Mutations in a minibinder against a bacterial SGNH esterase domain

The target was a bacterial SGNH hydrolase-type esterase domain-containing protein.

Target sequence: MPTRSASYLIDRRKILAAMALTLPLPLRSQTFTADEATLPHVVLLGDSVFDNAAYVTGGPDVVQQLRTMLSEGSQATLLAVDGHVISDVPRQLSRLPGNATHLVVSVGGNDALRASGVIERPTRSVAEALHLLAEVQERFQTAYTAMLDAVQAAARPTALCTIYDPRYPDSQRRRLIKTALALLNDVITREAFTRRLSLVDLRLLCNEDADFANPIEPSMQGGQKIAQAIAAFLYARSELQGTRVFAR

Starting binder sequence: MSVDFYSDAFIDQAFGPRPGQFWRKILYIFTDDELRKLAAKLTPEQKARLLRIFANDRPYLERVRKAIAS

Folding the sequences together gives this model.
């Protein structure tokens, strides 16, 4: 088993030392043939944001919707599992098909649900409440960064999804959870930016109650919006450096 | 338009092809008060189905029994 550091550094150095910096411009132009528009094989990692079949009775799930948006011969593989947490994603990666071209990760909502009891803890001050939330954020960050190290070892173009705002029936719960989730989403967005990974901002895509089949799972309408954003990520040109954000 | 998570349409989806998986999420997400409100809209047949779904899952069974008993 190769070490994560050595394998990753070698592949990144090859990419960073890309012939674009050492080759004449005319020769570089000749290497962008039709082969670079190859057939995508996107792999969906994470949880029930992608594995939502059980919640969309009689209609297409996210993967089926995505497949209708792919060019002929392209593939989508679902490795995400309903109920999975951040620490499950490395095991999902062990099943990565060899011809995978792109990864999309949507995970952390179940981690947040498991930690959500923190909002009901009595505290004597705002500072104490913020301290408790910071501990939750730090544990989330530790898990999320370890997961991302494993994801990046696969050396594929990757997009990360934020955690969308749940549609709890109670408006006070919605408000409290939305506020707390901003702290976890800050981890996700900063990691995407620092690692130069693309970002799918589910908070802006799934922004209506009708986008949800229950308070935390996408409906067919929400799934369509998610699939459209993934397709946009797949067909975006790769000439630009840095994080691309898919939010509409 | 907002989705009514206490509607007949929502309940029909919850009892779709994978009701155990759907109802586990409802039990995880809903407060006891919200669950009681939802349970009040179930028919006696649906209540019996729900008890059968969780017959071998003691924590969920107890929560369902509590919600139905109100």
């Amino acid at each position: 088993m190769p070490t994560r550091s050595a394998s990753y550094l070698i592949d990144r150095r090859k990419i960073l030392a890309a012939m674009a910096l050492t080759l004449p411009l005319p020769l570089r132009s000749q290497t962008f043939t039709a082969d670079e528009a190859t057939l995508p094989h996107v792999v969906l990692l994470g949880d029930s944001v992608f594995d939502n079949a059980a919640y969309v009775t009689g209609g297409p799930d996210v993967v089926q919707q995505l497949r209708t948006m792919l060019s002929e011969g392209s593939q989508a593989t679902l490795l995400a599992v309903d109920g999975h947490v951040i620490s499950d994603v490395p095991r999902q990666l062990s099943r990565l098909p060899g011809n995978a071209t792109h990864l999309v990760v949507s995970v952390g909502g179940n981690d947040a649900l498991r930690a959500s009891g923190v909002i009901e803890r009595p505290t004597r001050s705002v500072a104490e409440a913020l301290h408790l939330l910071a501990e939750v954020q730090e544990r989330f960050q530790t898990a999320y960064t370890a997961m991302l190290d494993a994801v990046q070892a696969a050396a594929r173009p990757t997009a990360l999804c934020t955690i969308y705002d749940p549609r709890y029936p109670d408006s006070q719960r919605r408000r409290l959870i939305k506020t707390a989730l901003a702290l976890l989403n800050d981890v996700i967005t900063r990691e995407a930016f620092t690692r130069r990974l693309s970002l799918v901002d589910l908070r802006l895509l799934c922004n209506e109650d009708a986008d949800f089949a229950n308070p935390i799972e996408p409906s067919m309408q929400g799934g369509q919006k998610i699939a459209q954003a993934i397709a946009a990520f797949l067909y975006a040109r790769s000439e630009l450096q840095g994080t691309r954000v898919f939010a509409r | 338009m907002s989705v009514d998570f206490y509607s007949d349409a929502f309940i029909d989806q919850a009892f779709g092809p994978r009701p155990g998986q759907f109802w586990r999420k409802i039990l995880y997400i809903f407060t006891d008060d919200e669950l009681r409100k939802l349970a009040a809209k179930l028919t006696p047949e649906q209540k019996a189905r729900l008890l059968r779904i969780f017959a071998n899952d003691r924590p969920y069974l107890e929560r369902v029994r509590k919600a139905i008993a109100s």

All structures, and every verdict on whether a mutation strengthened, weakened or maintained binding, were computed rather than measured.

Design 1. Tyrosine in place of Gln21, in helix 2 of the starting binder, was predicted to destabilize the complex. The glutamine had hydrogen-bonded to target Asp82. The mutant could not be placed reliably on the target, leaving its contacts unknown, but a bulky ring may have been too large for this spot. The starting design remained the running best.

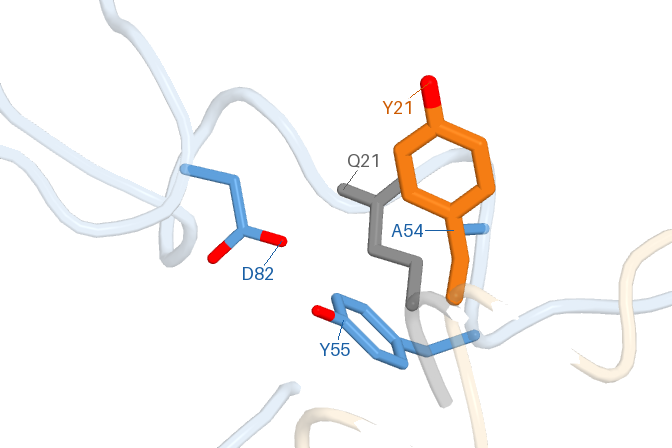
Tyrosine (orange) in place of binder Gln21 (gray), with target Ala54, Tyr55 and Asp82 in blue. In every panel, a dashed line is a polar contact in that particular model; only those that persist from model to model count as bonds in the text.

Design 2. Isoleucine in place of Phe22, also in helix 2, was expected to reduce affinity greatly. The phenylalanine had rested against target Tyr55, and without it the calculation found no dependable binding arrangement. A shorter, branched side chain probably could not reproduce the fit between two aromatic residues.

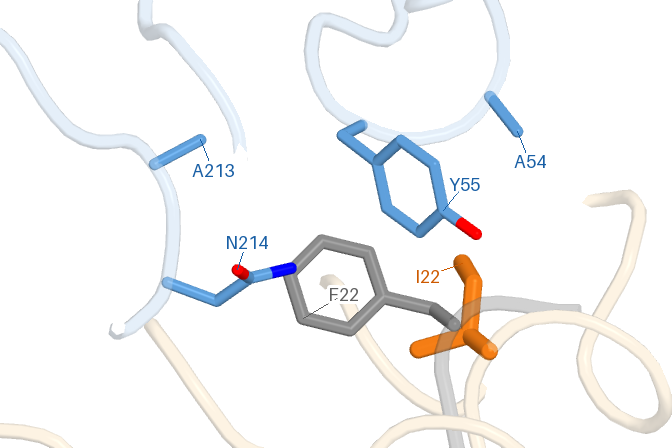
Isoleucine in place of binder Phe22, with target Ala54, Tyr55, Ala213 and Asn214.

Design 3. Aspartate in place of Phe22 was strongly disfavored by the calculation. Again the binder's position was uncertain. Since neither a hydrophobic nor a charged replacement was tolerated, the ring itself seemed to matter beside target Tyr55, and Phe22 was retained.

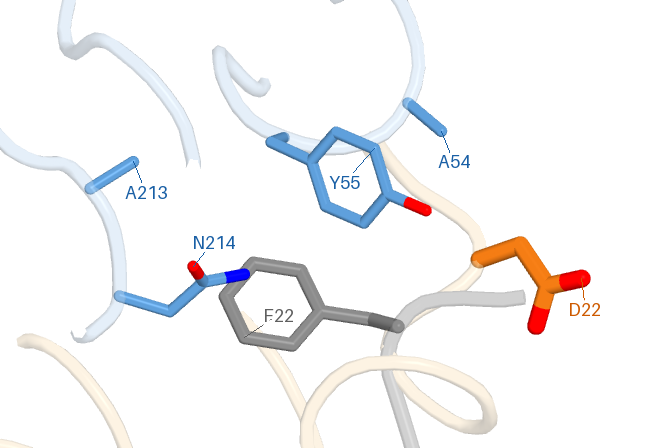
Aspartate in place of binder Phe22, laid onto the earlier design's pose, with target Ala54, Tyr55, Ala213 and Asn214.

Design 4. With threonine in place of Ser2, in the binder's N-terminal loop, predicted binding was essentially unchanged. Serine had only grazed target Asp209, and threonine made similarly faint contact with target Arg174 and Asp209. An extra methyl group apparently had little to offer at the rim of the interface, and the mutation was not kept.

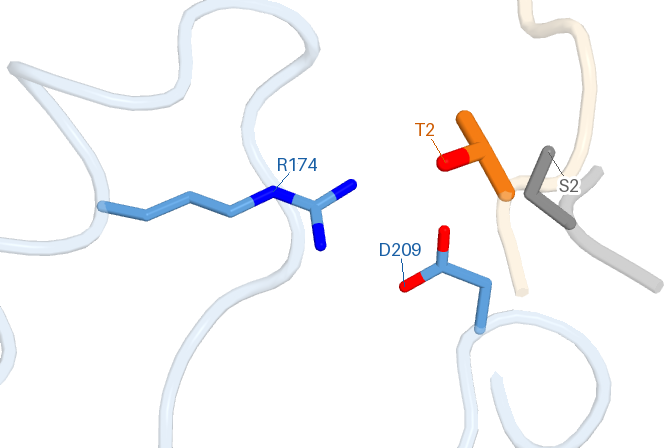
Threonine in place of binder Ser2, with target Arg174 and Asp209.

Design 5. Leucine in place of Val3, in the same loop, was predicted to stabilize the complex substantially. Valine had lain against target Asp209 and Ala210, whereas leucine met target Arg167 and Phe212. Its longer reach plausibly gave it better nonpolar partners, an aromatic residue and the hydrocarbon stem of an arginine. Elsewhere, binder Gln13 gained hydrogen bonds to target Asn214 and the backbone of target Ala213, and binder Phe5 traded target Asn214 for Pro169. Binder Tyr6 and Pro17 lost their contacts with target Pro169 and Thr57, respectively. Some of the benefit may therefore have come from a wider resettling of the interface. This design became the running best.

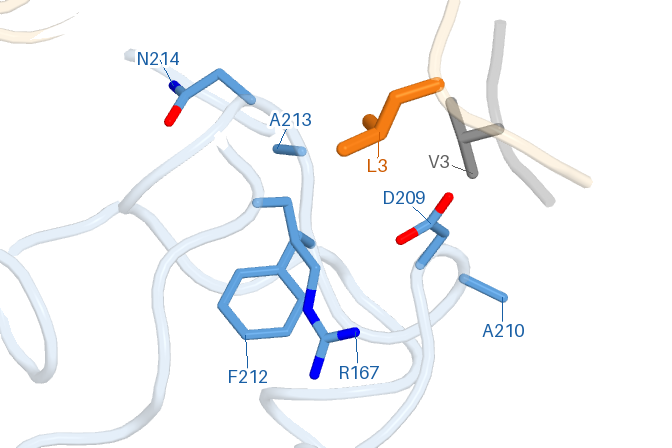
Leucine in place of binder Val3, with target residues including Arg167, Asp209, Ala210 and Phe212.

Design 6. Lysine in place of Arg18, in the loop before helix 2, was predicted to be harmless but no improvement on the new running best. Arginine had formed salt bridges with target Asp51 and Asp82, while lysine hydrogen-bonded to the backbone of Asp82. That bond, with a positive charge still near the acidic patch, may have offset the lost bridges. Arg18 stayed.

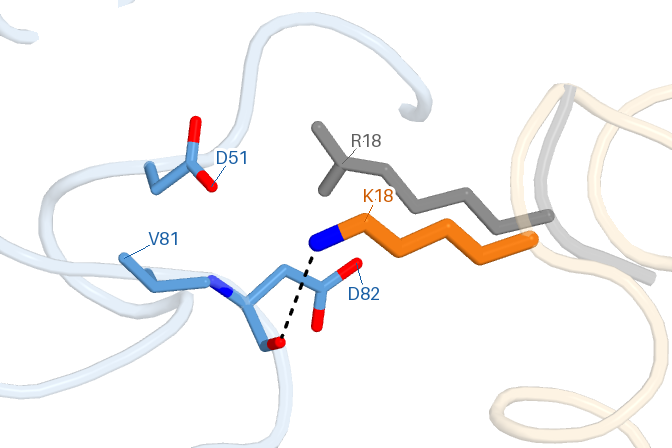
Lysine in place of binder Arg18, with target Asp51, Val81 and Asp82.

Design 7. Isoleucine in place of Glu34, in helix 3, left predicted binding about the same. Glutamate had contacted target Pro169 and hydrogen-bonded to the backbone of target Asp170, at the price of bringing two negative charges close. Isoleucine lay against both residues, and binder Thr31 also gained contact with target Asp170. Losing the hydrogen bond and relieving the repulsion may have roughly cancelled. The mutation was not carried forward.

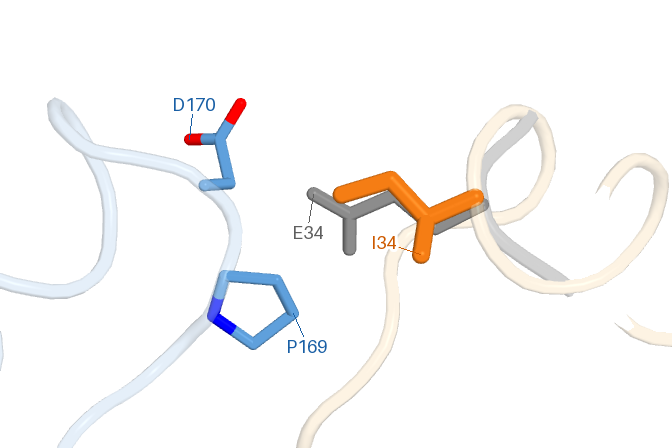
Isoleucine in place of binder Glu34, with target Pro169 and Asp170.

Design 8. Arginine in place of Ile29, at the end of helix 2, was predicted to be very harmful. Isoleucine had nestled among target Leu113, Tyr168, Pro215 and Ile216, with a backbone hydrogen bond to target Arg173. No trustworthy complex emerged for the mutant. A long, charged side chain was probably a poor match for the shape and chemistry of this hydrophobic pocket.

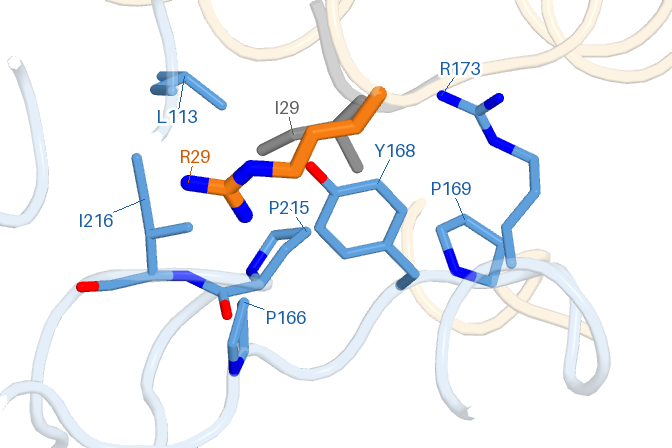
Arginine in place of binder Ile29, laid onto the earlier design's pose, with target residues including Leu113, Tyr168, Arg173, Pro215 and Ile216.

Design 9. With leucine in place of Ile29, predicted binding was sharply reduced. Leucine kept the same pocket neighbors and the backbone hydrogen bond, and binder Arg18 gained packing against target Asp82, so the contacts did not explain the loss. The pocket may have been sensitive to where the side chain branched. Ile29 was retained.

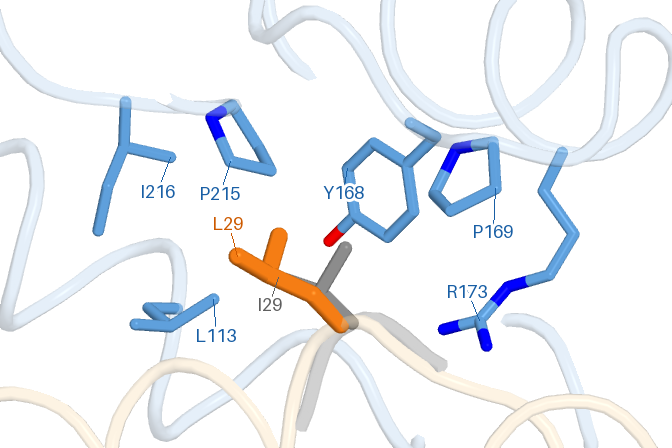
Leucine in place of binder Ile29, with target residues including Leu113, Tyr168, Arg173, Pro215 and Ile216.

Design 10. Proline in place of Phe5, in the N-terminal loop, was predicted to destabilize the complex severely. Phenylalanine had spanned target Pro169 and Pro215, but proline reached only Pro169. Binder Tyr28 also lost its backbone hydrogen bond to target Arg173, and binder Ile29 and Phe30 lost touch with target Pro215 and Pro169, respectively. A new contact from binder Leu3 to target Asp209 and a salt bridge from binder Glu34 to target Arg173 did not compensate. Removing the ring, and perhaps constraining the loop, seemed to loosen the neighboring interface. The mutation was dropped.

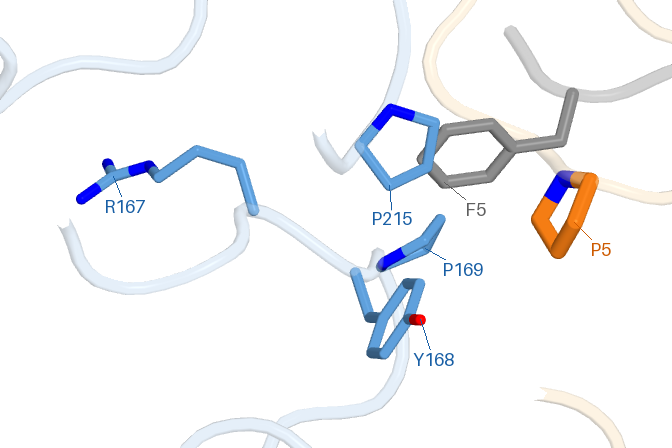
Proline in place of binder Phe5, with target Arg167, Tyr168, Pro169 and Pro215.

Design 11. Valine in place of Gln21 was expected to enhance affinity. In the running best, glutamine had sat against target Asp82 and Gly83, while valine touched only Asp82, so no new contact accounted for the gain. Taken with the tyrosine result, this suggested that a compact side chain suited the position. The design, carrying Leu3 and Val21, became the running best.

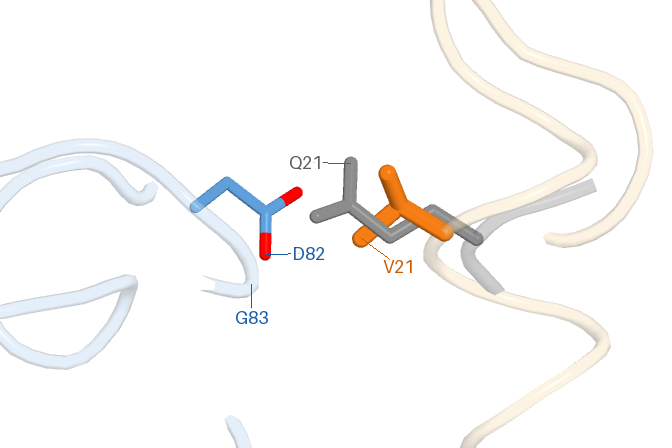
Valine in place of binder Gln21, with target Asp82 and Gly83.

Design 12. Alanine in place of Phe5 was disfavored by the calculation. It only brushed target Pro169 and no longer reached Pro215, although binder Phe10 picked up that contact and binder Gln13 gained a hydrogen bond to the backbone of target Tyr55. Because alanine lacks proline's backbone constraint, the missing ring was the likeliest cause common to both losses. Phe5 stayed.

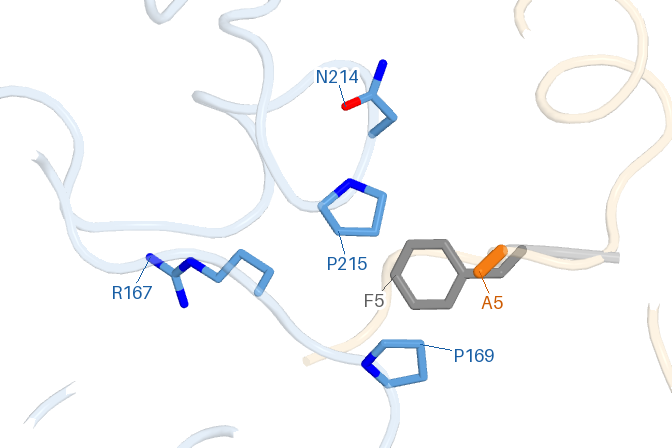
Alanine in place of binder Phe5, with target Arg167, Pro169, Asn214 and Pro215.

Design 13. Lysine in place of Ser2 was expected to have little effect on affinity. Like serine, it made only glancing contact with target Asp209, and no salt bridge formed despite the opposite charges. Binder Phe10 gained contact with target Pro215 without evident benefit. The running best was kept.

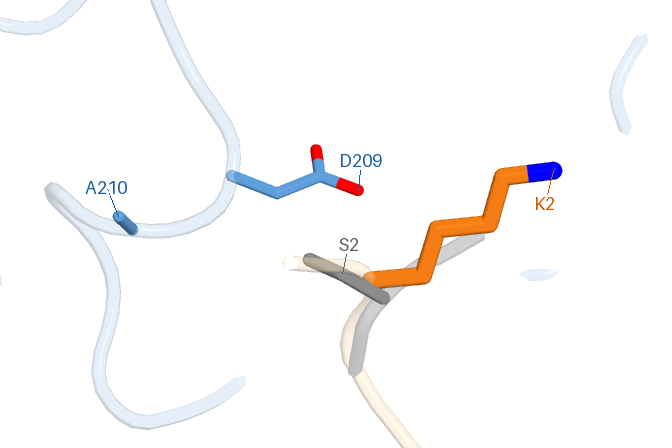
Lysine in place of binder Ser2, with target Asp209 and Ala210.

Design 14. Leucine in place of Phe54, in the binder's helix 4, was predicted to be harmless. Neither side chain made lasting contact with the target, which probably explained the neutral result. The mutation was not adopted.

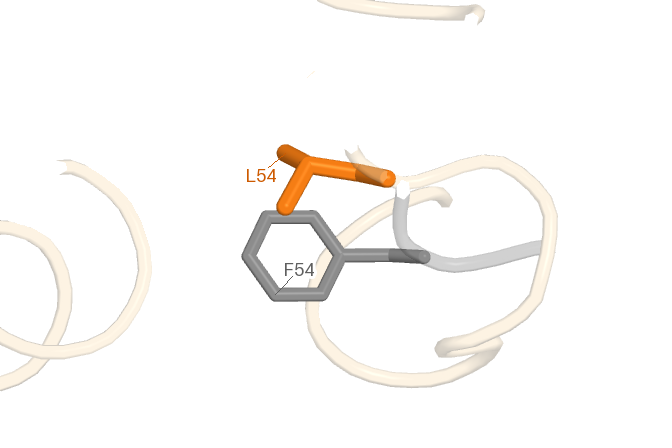
Leucine in place of binder Phe54, with no target residue near enough to be drawn.

Design 15. Tryptophan in place of Pro17, in the loop before helix 2, was expected to reduce affinity markedly. Proline had rested on target Ala54. Tryptophan contacted target Ala53, Ala54 and Thr57 and made a backbone hydrogen bond to Thr57, but the binder shifted on the target. Binder Leu3 lost target Phe212, and binder Gln13 lost both its contact with target Tyr55 and its hydrogen bond to the backbone of target Ala213. In exchange, binder Leu3 made a backbone hydrogen bond to target Asp209, and binder Phe5 and Tyr6 met target Asn214 and Pro169, respectively. Making room for the large ring apparently cost more than the added contacts returned, and the running best stood.

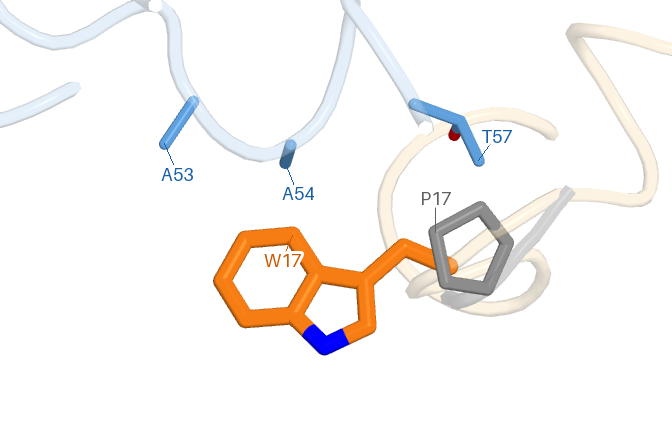
Tryptophan in place of binder Pro17, with the old binder laid onto the new pose beside target Ala53, Ala54 and Thr57.

The best overall was design 11, with leucine in place of Val3 and valine in place of Gln21. Its predicted binding was much improved over the start, and its interface was modelled with confidence.

Final binder sequence: MSLDFYSDAFIDQAFGPRPGVFWRKILYIFTDDELRKLAAKLTPEQKARLLRIFANDRPYLERVRKAIAS

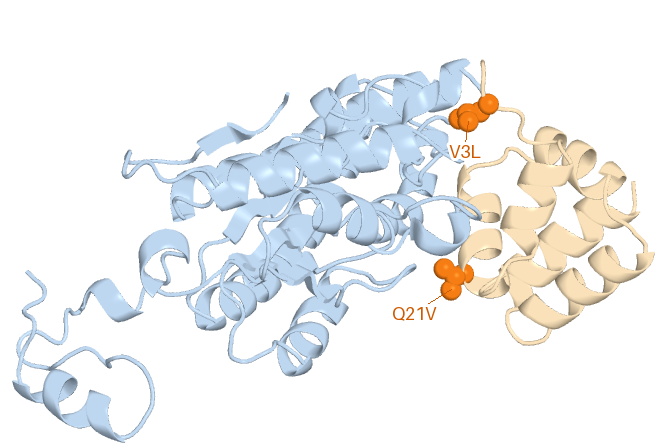
The whole final complex, with the target in pale blue, the binder in pale orange and the mutated side chains, Leu3 and Val21, as orange spheres.

Against this target, the predictions favored closely fitted nonpolar side chains. These were leucine at binder position 3 against target Arg167 and Phe212, phenylalanine at 5 across target Pro169 and Pro215, phenylalanine at 22 beside target Tyr55, and isoleucine at 29 among target Leu113, Tyr168, Pro215 and Ile216. A compact valine was preferred at 21, next to target Asp82.

Polar contacts completed the modelled interface. Either arginine or lysine served at binder position 18 near target Asp82. Binder Lys25 formed salt bridges with target Asp82 and Glu217, and binder Gln13 hydrogen-bonded to target Ala213 and Asn214, though neither binder residue was mutated. Binder positions 2, 34 and 54 tolerated the replacements tried without benefit. The calculations argued against removing the rings at 5 and 22, putting bulky aromatics at 17 or 21, and replacing Ile29, even with its isomer leucine.